Client: The target is a bacterial lysozyme, and the binder is an antibody Fv with a heavy chain (HC) and a light chain (LC).

Target sequence: MQISNNGIALIKEFEGCRLSAYQDSVGVWTIGYGWTQAVDGKPVRAGMQIDQATAERLLRCGVVQYEQAVNQLAKVKLTQGQFDALVSFAYNLGIRSLSTSTLLKKLNAGDIAGAADEFPKWNKAGSQVLPGLVARRAAEREMFLS

Starting binder sequence: VH: QVQLQESGPGLVKPSETLSLTCTVSGGSSSISLLYLGWIRQPPGKGLEWIGSIKGEDTKLYNPSLKSRVTISVDTSKNQFSLKMNSMTAADTAVYYCARDLPKIRGDIISFPHDLLGYWGQGTLVTVSS VL: QSALTQPPSVSGAPGQRVAISCTGSSANIFSFSFVHWYQQLPRTAPKLLIYGNNARPSGVPDRFSGSQSGTSASLVITGLQPEDEADYFCQSWDVLSILDVFGTGTKVTVL

Backbone model:
Amino acid sequence: MQISNNGIALIKEFEGCRLSAYQDSVGVWTIGYGWTQAVDGKPVRAGMQIDQATAERLLRCGVVQYEQAVNQLAKVKLTQGQFDALVSFAYNLGIRSLSTSTLLKKLNAGDIAGAADEFPKWNKAGSQVLPGLVARRAAEREMFLS
Amino acid sequence: QVQLQESGPGLVKPSETLSLTCTVSGGSSSISLLYLGWIRQPPGKGLEWIGSIKGEDTKLYNPSLKSRVTISVDTSKNQFSLKMNSMTAADTAVYYCARDLPKIRGDIISFPHDLLGYWGQGTLVTVSS
Amino acid sequence: QSALTQPPSVSGAPGQRVAISCTGSSANIFSFSFVHWYQQLPRTAPKLLIYGNNARPSGVPDRFSGSQSGTSASLVITGLQPEDEADYFCQSWDVLSILDVFGTGTKVTVL
């Protein structure tokens, strides 16, 4: 399966987008929705700027690995909403978090309602609940059930 | 400014248990969401991943070592630990702790995920009689 | 656990180009995982050199570059310098087993 426009919109709602290059916390040049690779053959560096259409093109390239991972990890047939929600979840938290999750175990056992109830549990940094993660998990759960 | 420091014995007798602790300092976030790993390197040889931990759901061990290894986290001390049972001379190595590179900017967890980007200096553990 | 295969050694004169390959034993390693590269200077800890196939952290010279295609990844050093003499390790993971895998390591010698 491939992510739908609704799935891309979900990711965009919760991921930061910067159209001017910036350095991340370890000094890596970054642009768009967290893109660190070449843009049209040029490395990301100080002063690089892109438009929104380019940022979205790069995002779609960046989600391909997460699409492939969800396609392999899910052992049941997915609705488009379920697929999109899982890609958004893996994009935010990492493929290993999805792969080892009780969410995926319940999904692969055919327990759709139980899998949906696992999304809200992924809302902390350390012991601290983060409001943005709460909002994101709720939106992902809603899409998963749509 | 992120720093990792391994601590523990440099000498272990055969059949005994190795216990190492990694103290993480610097950075602005709790280590409980971080991908935290132990890696070893026998003298003159390559790197061998021992295992990793991230939160409650992710505890991963190298299958060749899994029966002997336990990794744990003490978030109140910003520490994580390695225990390895039944040590032999083949376990003589430099032991490294490493942590994830992630950037938490407000509520955004940035790519890349689960990248062991910060490493300690390593501690030599010798297994001998 | 799957291995990442690297040549044991490569060499070049100062100013030359050297390339280090990293080949997975399974297509699943590179289909939906990234390759990372570490430099290990003598008697030091490994240091992250390249991540996400081709991203350079701050302080890594632009003469280091990475790429990935199919079941193979490559680290290229252009304008080879004496200080580049080190061991280089690739690292990735298999999405199915979810286990980390380090490459066998490559010693770069500057002639």

Nothing here has been measured in a lab: the structures are computed, and each effect is called from a structure prediction model's own score for the interface.

Client: Counting residues sequentially along each chain, what does LC F32Y do, in CDR-L1?

Consultant: The substitution is predicted to be damaging, so the starting design remains the running best. Phe32 packs against the target's Gln68 and Gln72. Tyr32 keeps both, reaches Ala69 and adds an H-bond to Gln72, yet the variant still loses. Perhaps the added hydroxyl costs more than its bond returns, but the contacts alone do not show why.

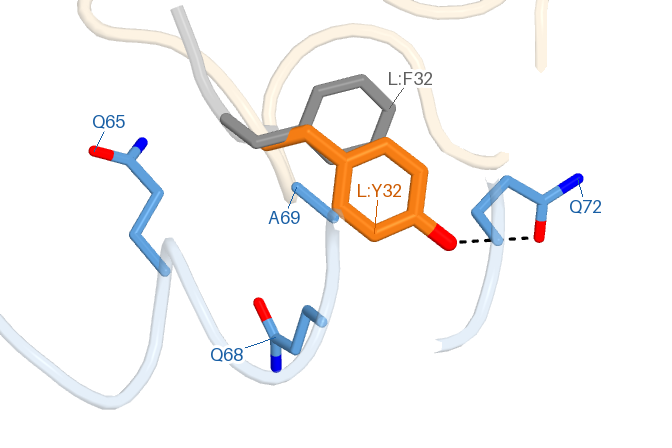
Close-up of LC F32Y, old side chain gray and new one orange, with the target's Gln65, Gln68, Ala69 and Gln72 in blue. These views use one predicted model apiece and draw its polar contacts as dashes; the text follows the consensus of the predictions, so the two can differ.

Client: And LC N28H, in the same loop?

Consultant: A large predicted loss, and the substitution is dropped. Asn28 only grazes the target's Gln72. With His28 the model no longer settles on a reliable placement of the complex, so there are no new contacts to read. So slight an original contact does not explain so large an effect.

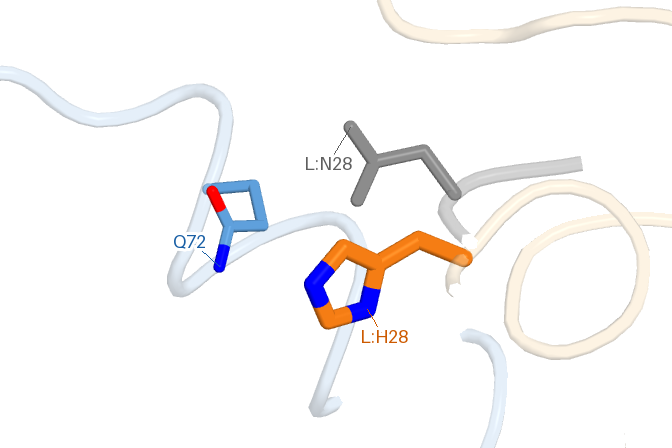
Close-up of LC N28H, with the target's Gln72.

Client: In CDR-H1, what happens with HC Y35H?

Consultant: Predicted binding is much weaker, and Tyr35 stays. Tyr35 both packs on the target's Arg96 and H-bonds to it. The His35 variant gives no trustworthy pose, so its contacts are unknown. A likely reason is that histidine, with a smaller ring and no hydroxyl, cannot fill both of tyrosine's roles.

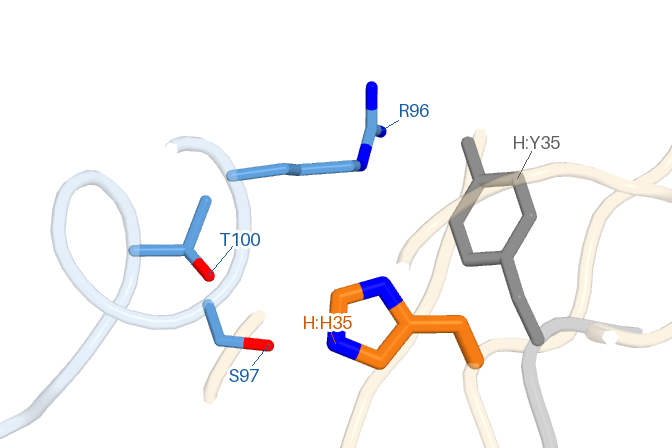
Close-up of HC Y35H, with the target's Arg96, Ser97 and Thr100.

Client: Back in CDR-L1, how does LC S31L fare?

Consultant: Predicted binding is reduced, and the running best is unchanged. Ser31 lightly touches the target's Gln65 and Gln68; Leu31 keeps only a faint contact with Gln68. Elsewhere, the H-bond from HC Thr58 to the target's Thr100 disappears. Leucine's greasy side chain probably has little to offer these polar glutamines.

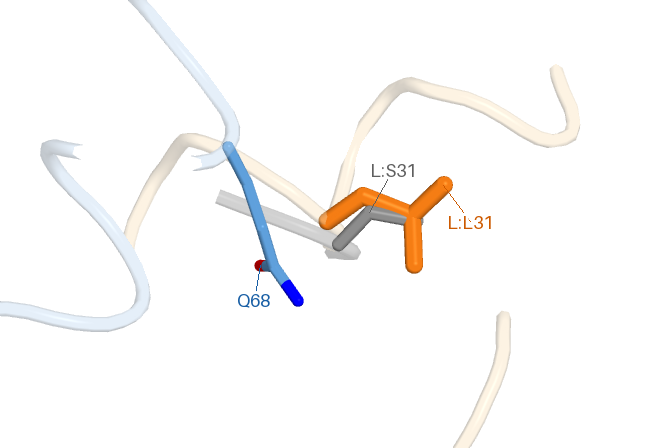
Close-up of LC S31L, with the target's Gln68.

Client: What about HC S32G, in CDR-H1?

Consultant: This one is predicted to be advantageous, and Gly32 is carried forward in the new running best. Ser32 makes marginal contact with the target's Gly126 and Ser127, while Gly32 touches only Gly126. The gain therefore comes with less contact, not more, and the listed contacts do not explain it. Glycine's small size may simply suit this spot.

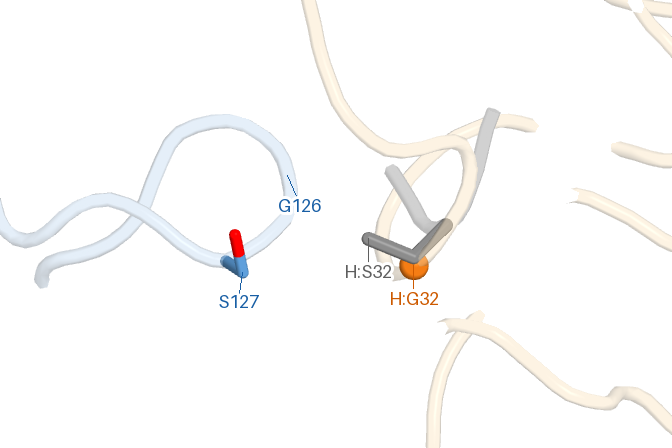
Close-up of HC S32G, with the target's Gly126 and Ser127.

Client: On that background, what does HC D107L do in CDR-H3?

Consultant: It brings a predicted loss, so Asp107 is kept. Asp107 packs on the target's Gly132, whereas Leu107 has no lasting contact with the target. A greasy side chain left without a partner is a plausible reason for the drop.

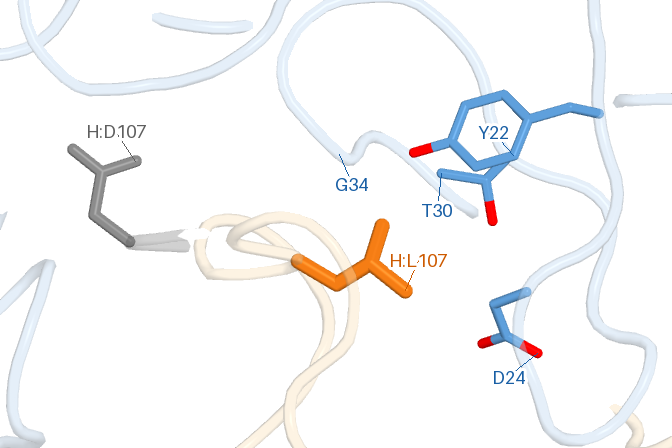
Close-up of HC D107L, the old binder laid onto the new pose, with the target's Tyr22, Asp24, Thr30 and Gly34.

Client: Two residues along, HC I109G?

Consultant: Predicted binding is weaker, and Ile109 stays. Ile109 brushes the target's Asn92 and Leu93; Gly109 shifts to equally light touches on Glu15 and Tyr91. The variant also relieves an awkward closeness between HC Arg105 and the target's Arg18, both positive, but that does not rescue it. The likely cost is the loss of isoleucine's hydrophobic side chain.

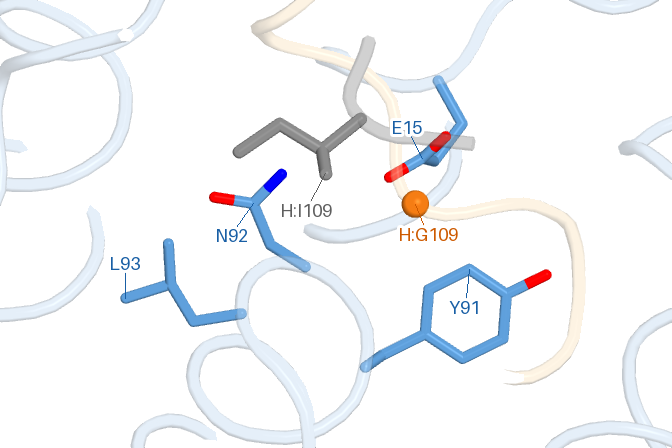
Close-up of HC I109G, with the target's Glu15, Tyr91, Asn92 and Leu93.

Client: In CDR-L2, LC A55F?

Consultant: The substitution is predicted to be damaging and is not kept. Ala55 packs on the target's Val28. Phe55 leaves that valine and packs on Thr36 and Gln37 instead, while the Arg105 and Arg18 like-charge contact again disappears. Phenylalanine may be too bulky for the place alanine occupies beside Val28.

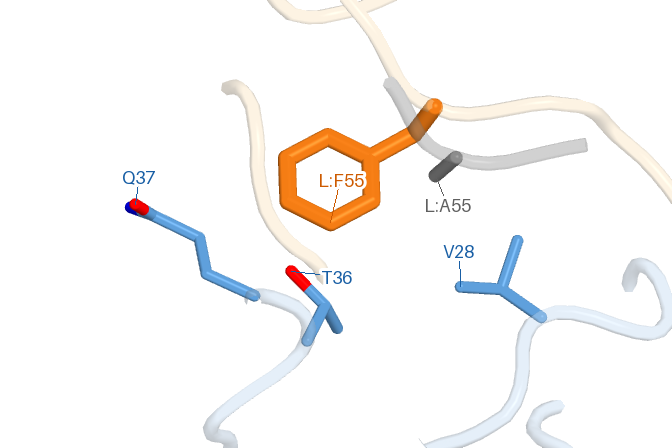
Close-up of LC A55F, with the target's Val28, Thr36 and Gln37.

Client: LC D100G, in CDR-L3?

Consultant: Predicted binding is severely reduced, and Asp100 remains. Asp100 forms a salt bridge with the target's Arg96; Gly100 has no side chain to replace it and holds no stable contact. Three HC H-bonds go too: Tyr35 to Arg96, Lys54 to the backbone of Leu93, and Thr58 to Thr100. New contacts appear from HC Leu60 to Thr100 and Ile104 to Ser25, plus a salt bridge from Arg105 to Glu15, but they do not make up the deficit. Losing the negative charge facing Arg96 is the likeliest cause.

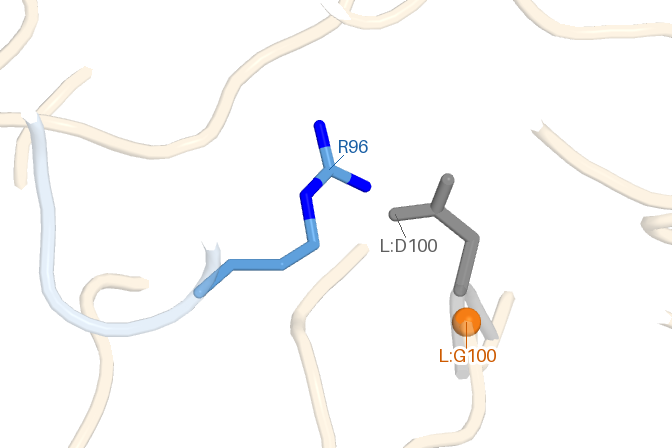
Close-up of LC D100G, with the target's Arg96.

Client: And LC D100H, at the same position?

Consultant: Another large predicted loss, leaving the running best as it is. The salt bridge to the target's Arg96 is the contact at stake, and with His100 the model finds no dependable pose. Histidine is neutral or positive, so it presumably cannot pair with an arginine as aspartate does.

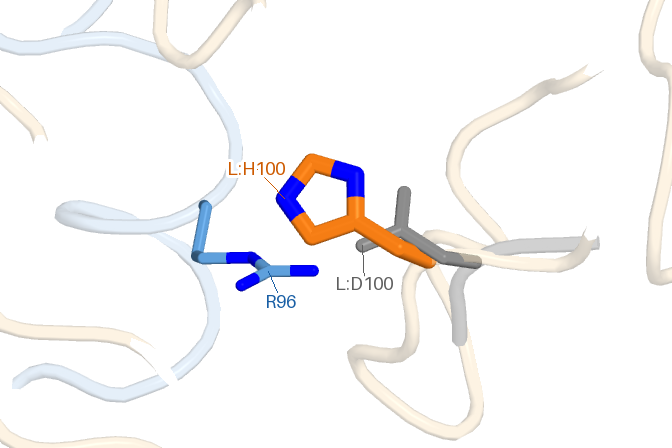
Close-up of LC D100H, with the target's Arg96.

Client: In CDR-H2, what does HC L60W do?

Consultant: It is predicted to weaken binding, so Leu60 stays. Leu60 packs on the target's Arg96; Trp60 covers Arg96 and Thr100, and LC Asn54 gains packing on Gln37. Against that, HC Thr58 loses its H-bond to Thr100 and LC Tyr51 its H-bond to Asp24. The like-charge contact with Arg18 goes as well. The larger ring's extra packing probably comes at the expense of those polar contacts.

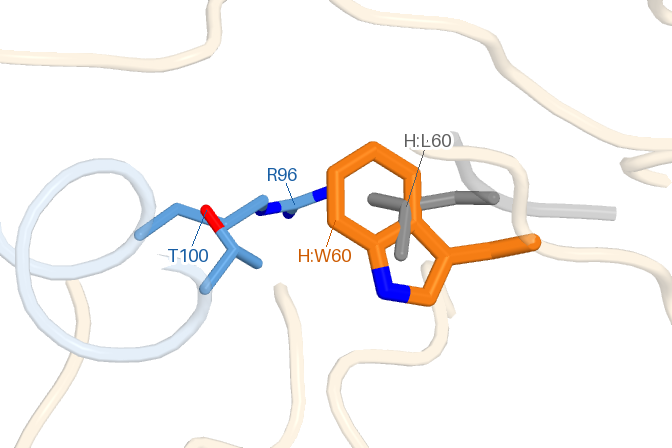
Close-up of HC L60W, with the target's Arg96 and Thr100.

Client: HC K54M, also in CDR-H2?

Consultant: A predicted loss, and Lys54 is retained. Lys54 H-bonds to the target's Ser97 and to the backbone of Leu93. Met54 swaps both bonds for packing on Arg96, Ser97 and Thr100. HC Ser30 and Ile104 gain H-bonds to the backbones of Ser127 and Ser25, but the Thr58 bond to Thr100 and the salt bridge from HC Asp114 to Arg96 are lost. Methionine is uncharged and cannot replace lysine's H-bonds, which probably matters here.

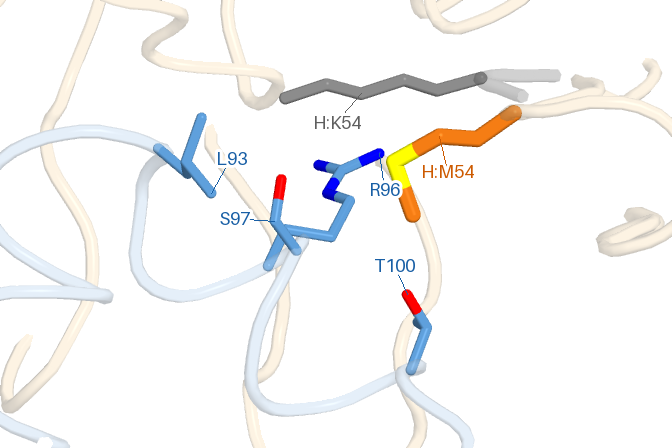
Close-up of HC K54M, with the target's Leu93, Arg96, Ser97 and Thr100.

Client: HC K54R, at that same position?

Consultant: Predicted binding is improved, and Arg54 joins Gly32 in the running best. Arg54 keeps the H-bond to the target's Ser97 but gives up the one to the backbone of Leu93. Elsewhere, HC Asp57 packs on Thr102, Ile104 packs on Ser25 and pairs with it backbone to backbone, and the Arg105 and Arg18 closeness is gone. Arginine preserves the positive charge and the Ser97 bond, which may be why it succeeds.

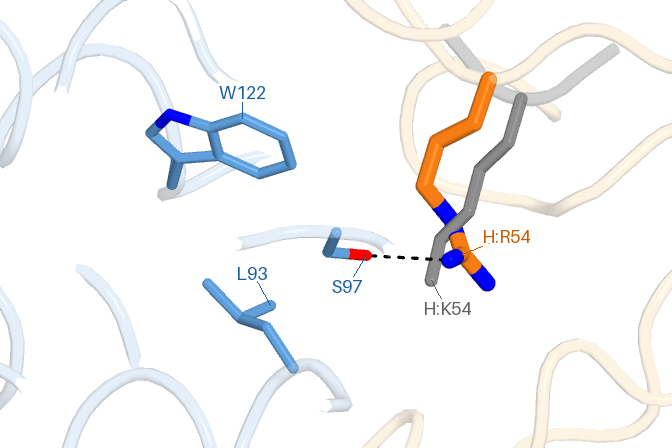
Close-up of HC K54R, with the target's Leu93, Ser97 and Trp122.

Client: Finally, HC P112G, in CDR-H3?

Consultant: Predicted binding is reduced, and Pro112 stays. Pro112 lightly touches the target's Tyr66, Tyr91, Asn92 and Gly94; Gly112 grazes Asn92, Leu93 and Gly94. HC Ile104 also loses its packing on Ser25, and Ser110 its packing on Asn92. Glycine is far more flexible than proline, so the loop may hold its shape less well.

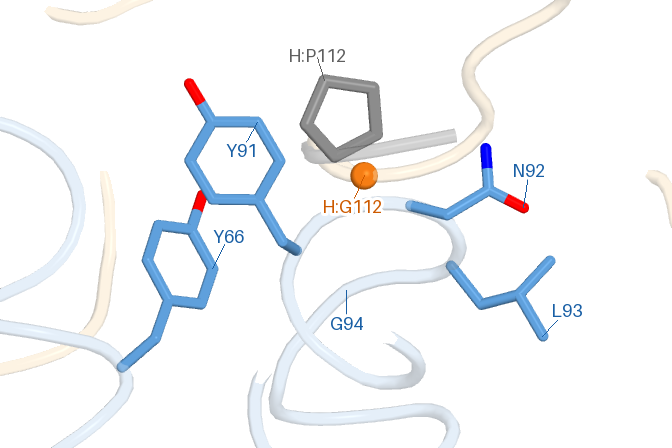
Close-up of HC P112G, with the target's Tyr66, Tyr91, Asn92, Leu93 and Gly94.

Client: Which design finishes as the overall best?

Consultant: The variant carrying HC S32G + K54R, with a large predicted gain over the starting design.

Final binder sequence: VH: QVQLQESGPGLVKPSETLSLTCTVSGGSSSIGLLYLGWIRQPPGKGLEWIGSIRGEDTKLYNPSLKSRVTISVDTSKNQFSLKMNSMTAADTAVYYCARDLPKIRGDIISFPHDLLGYWGQGTLVTVSS VL: QSALTQPPSVSGAPGQRVAISCTGSSANIFSFSFVHWYQQLPRTAPKLLIYGNNARPSGVPDRFSGSQSGTSASLVITGLQPEDEADYFCQSWDVLSILDVFGTGTKVTVL

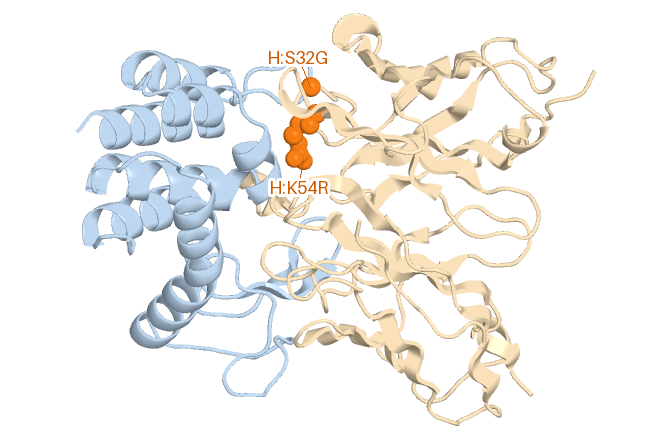
The whole final complex, target pale blue and binder pale orange, with the side chains that differ from the start as orange spheres.

Client: So what does this target want from a binder?

Consultant: Above all, the predictions favor an answer to the target's Arg96. LC Asp100 supplies a negative charge, and both replacements tried there are heavily damaging. HC Tyr35 adds an aromatic ring and an H-bond, and HC Asp114, never itself substituted, adds another salt bridge.

HC position 54 favors a long, positively charged side chain that bonds to Ser97: arginine over lysine, and lysine over methionine. HC position 32 favors glycine over serine, for reasons the contacts leave open.

Hydrophobic side chains suit some places and not others. HC Ile109 and Leu60 are preferred to glycine and tryptophan respectively, and LC Phe32 to tyrosine. Small alanine is favored at LC position 55, beside Val28. In the final model, HC Arg105 pairs with Glu15 and Lys103 with Asp24, though neither residue was varied.

The predictions advise against removing the charge at LC Asp100, putting leucine at LC Ser31 or HC Asp107, adding bulk at LC Ala55 or HC Leu60, and loosening CDR-H3 with glycine at positions 109 or 112. LC Asn28 is also best left alone, although its contacts do not say why. Extra contact is no guarantee: LC F32Y and HC L60W both gain some and are still predicted to bind less well.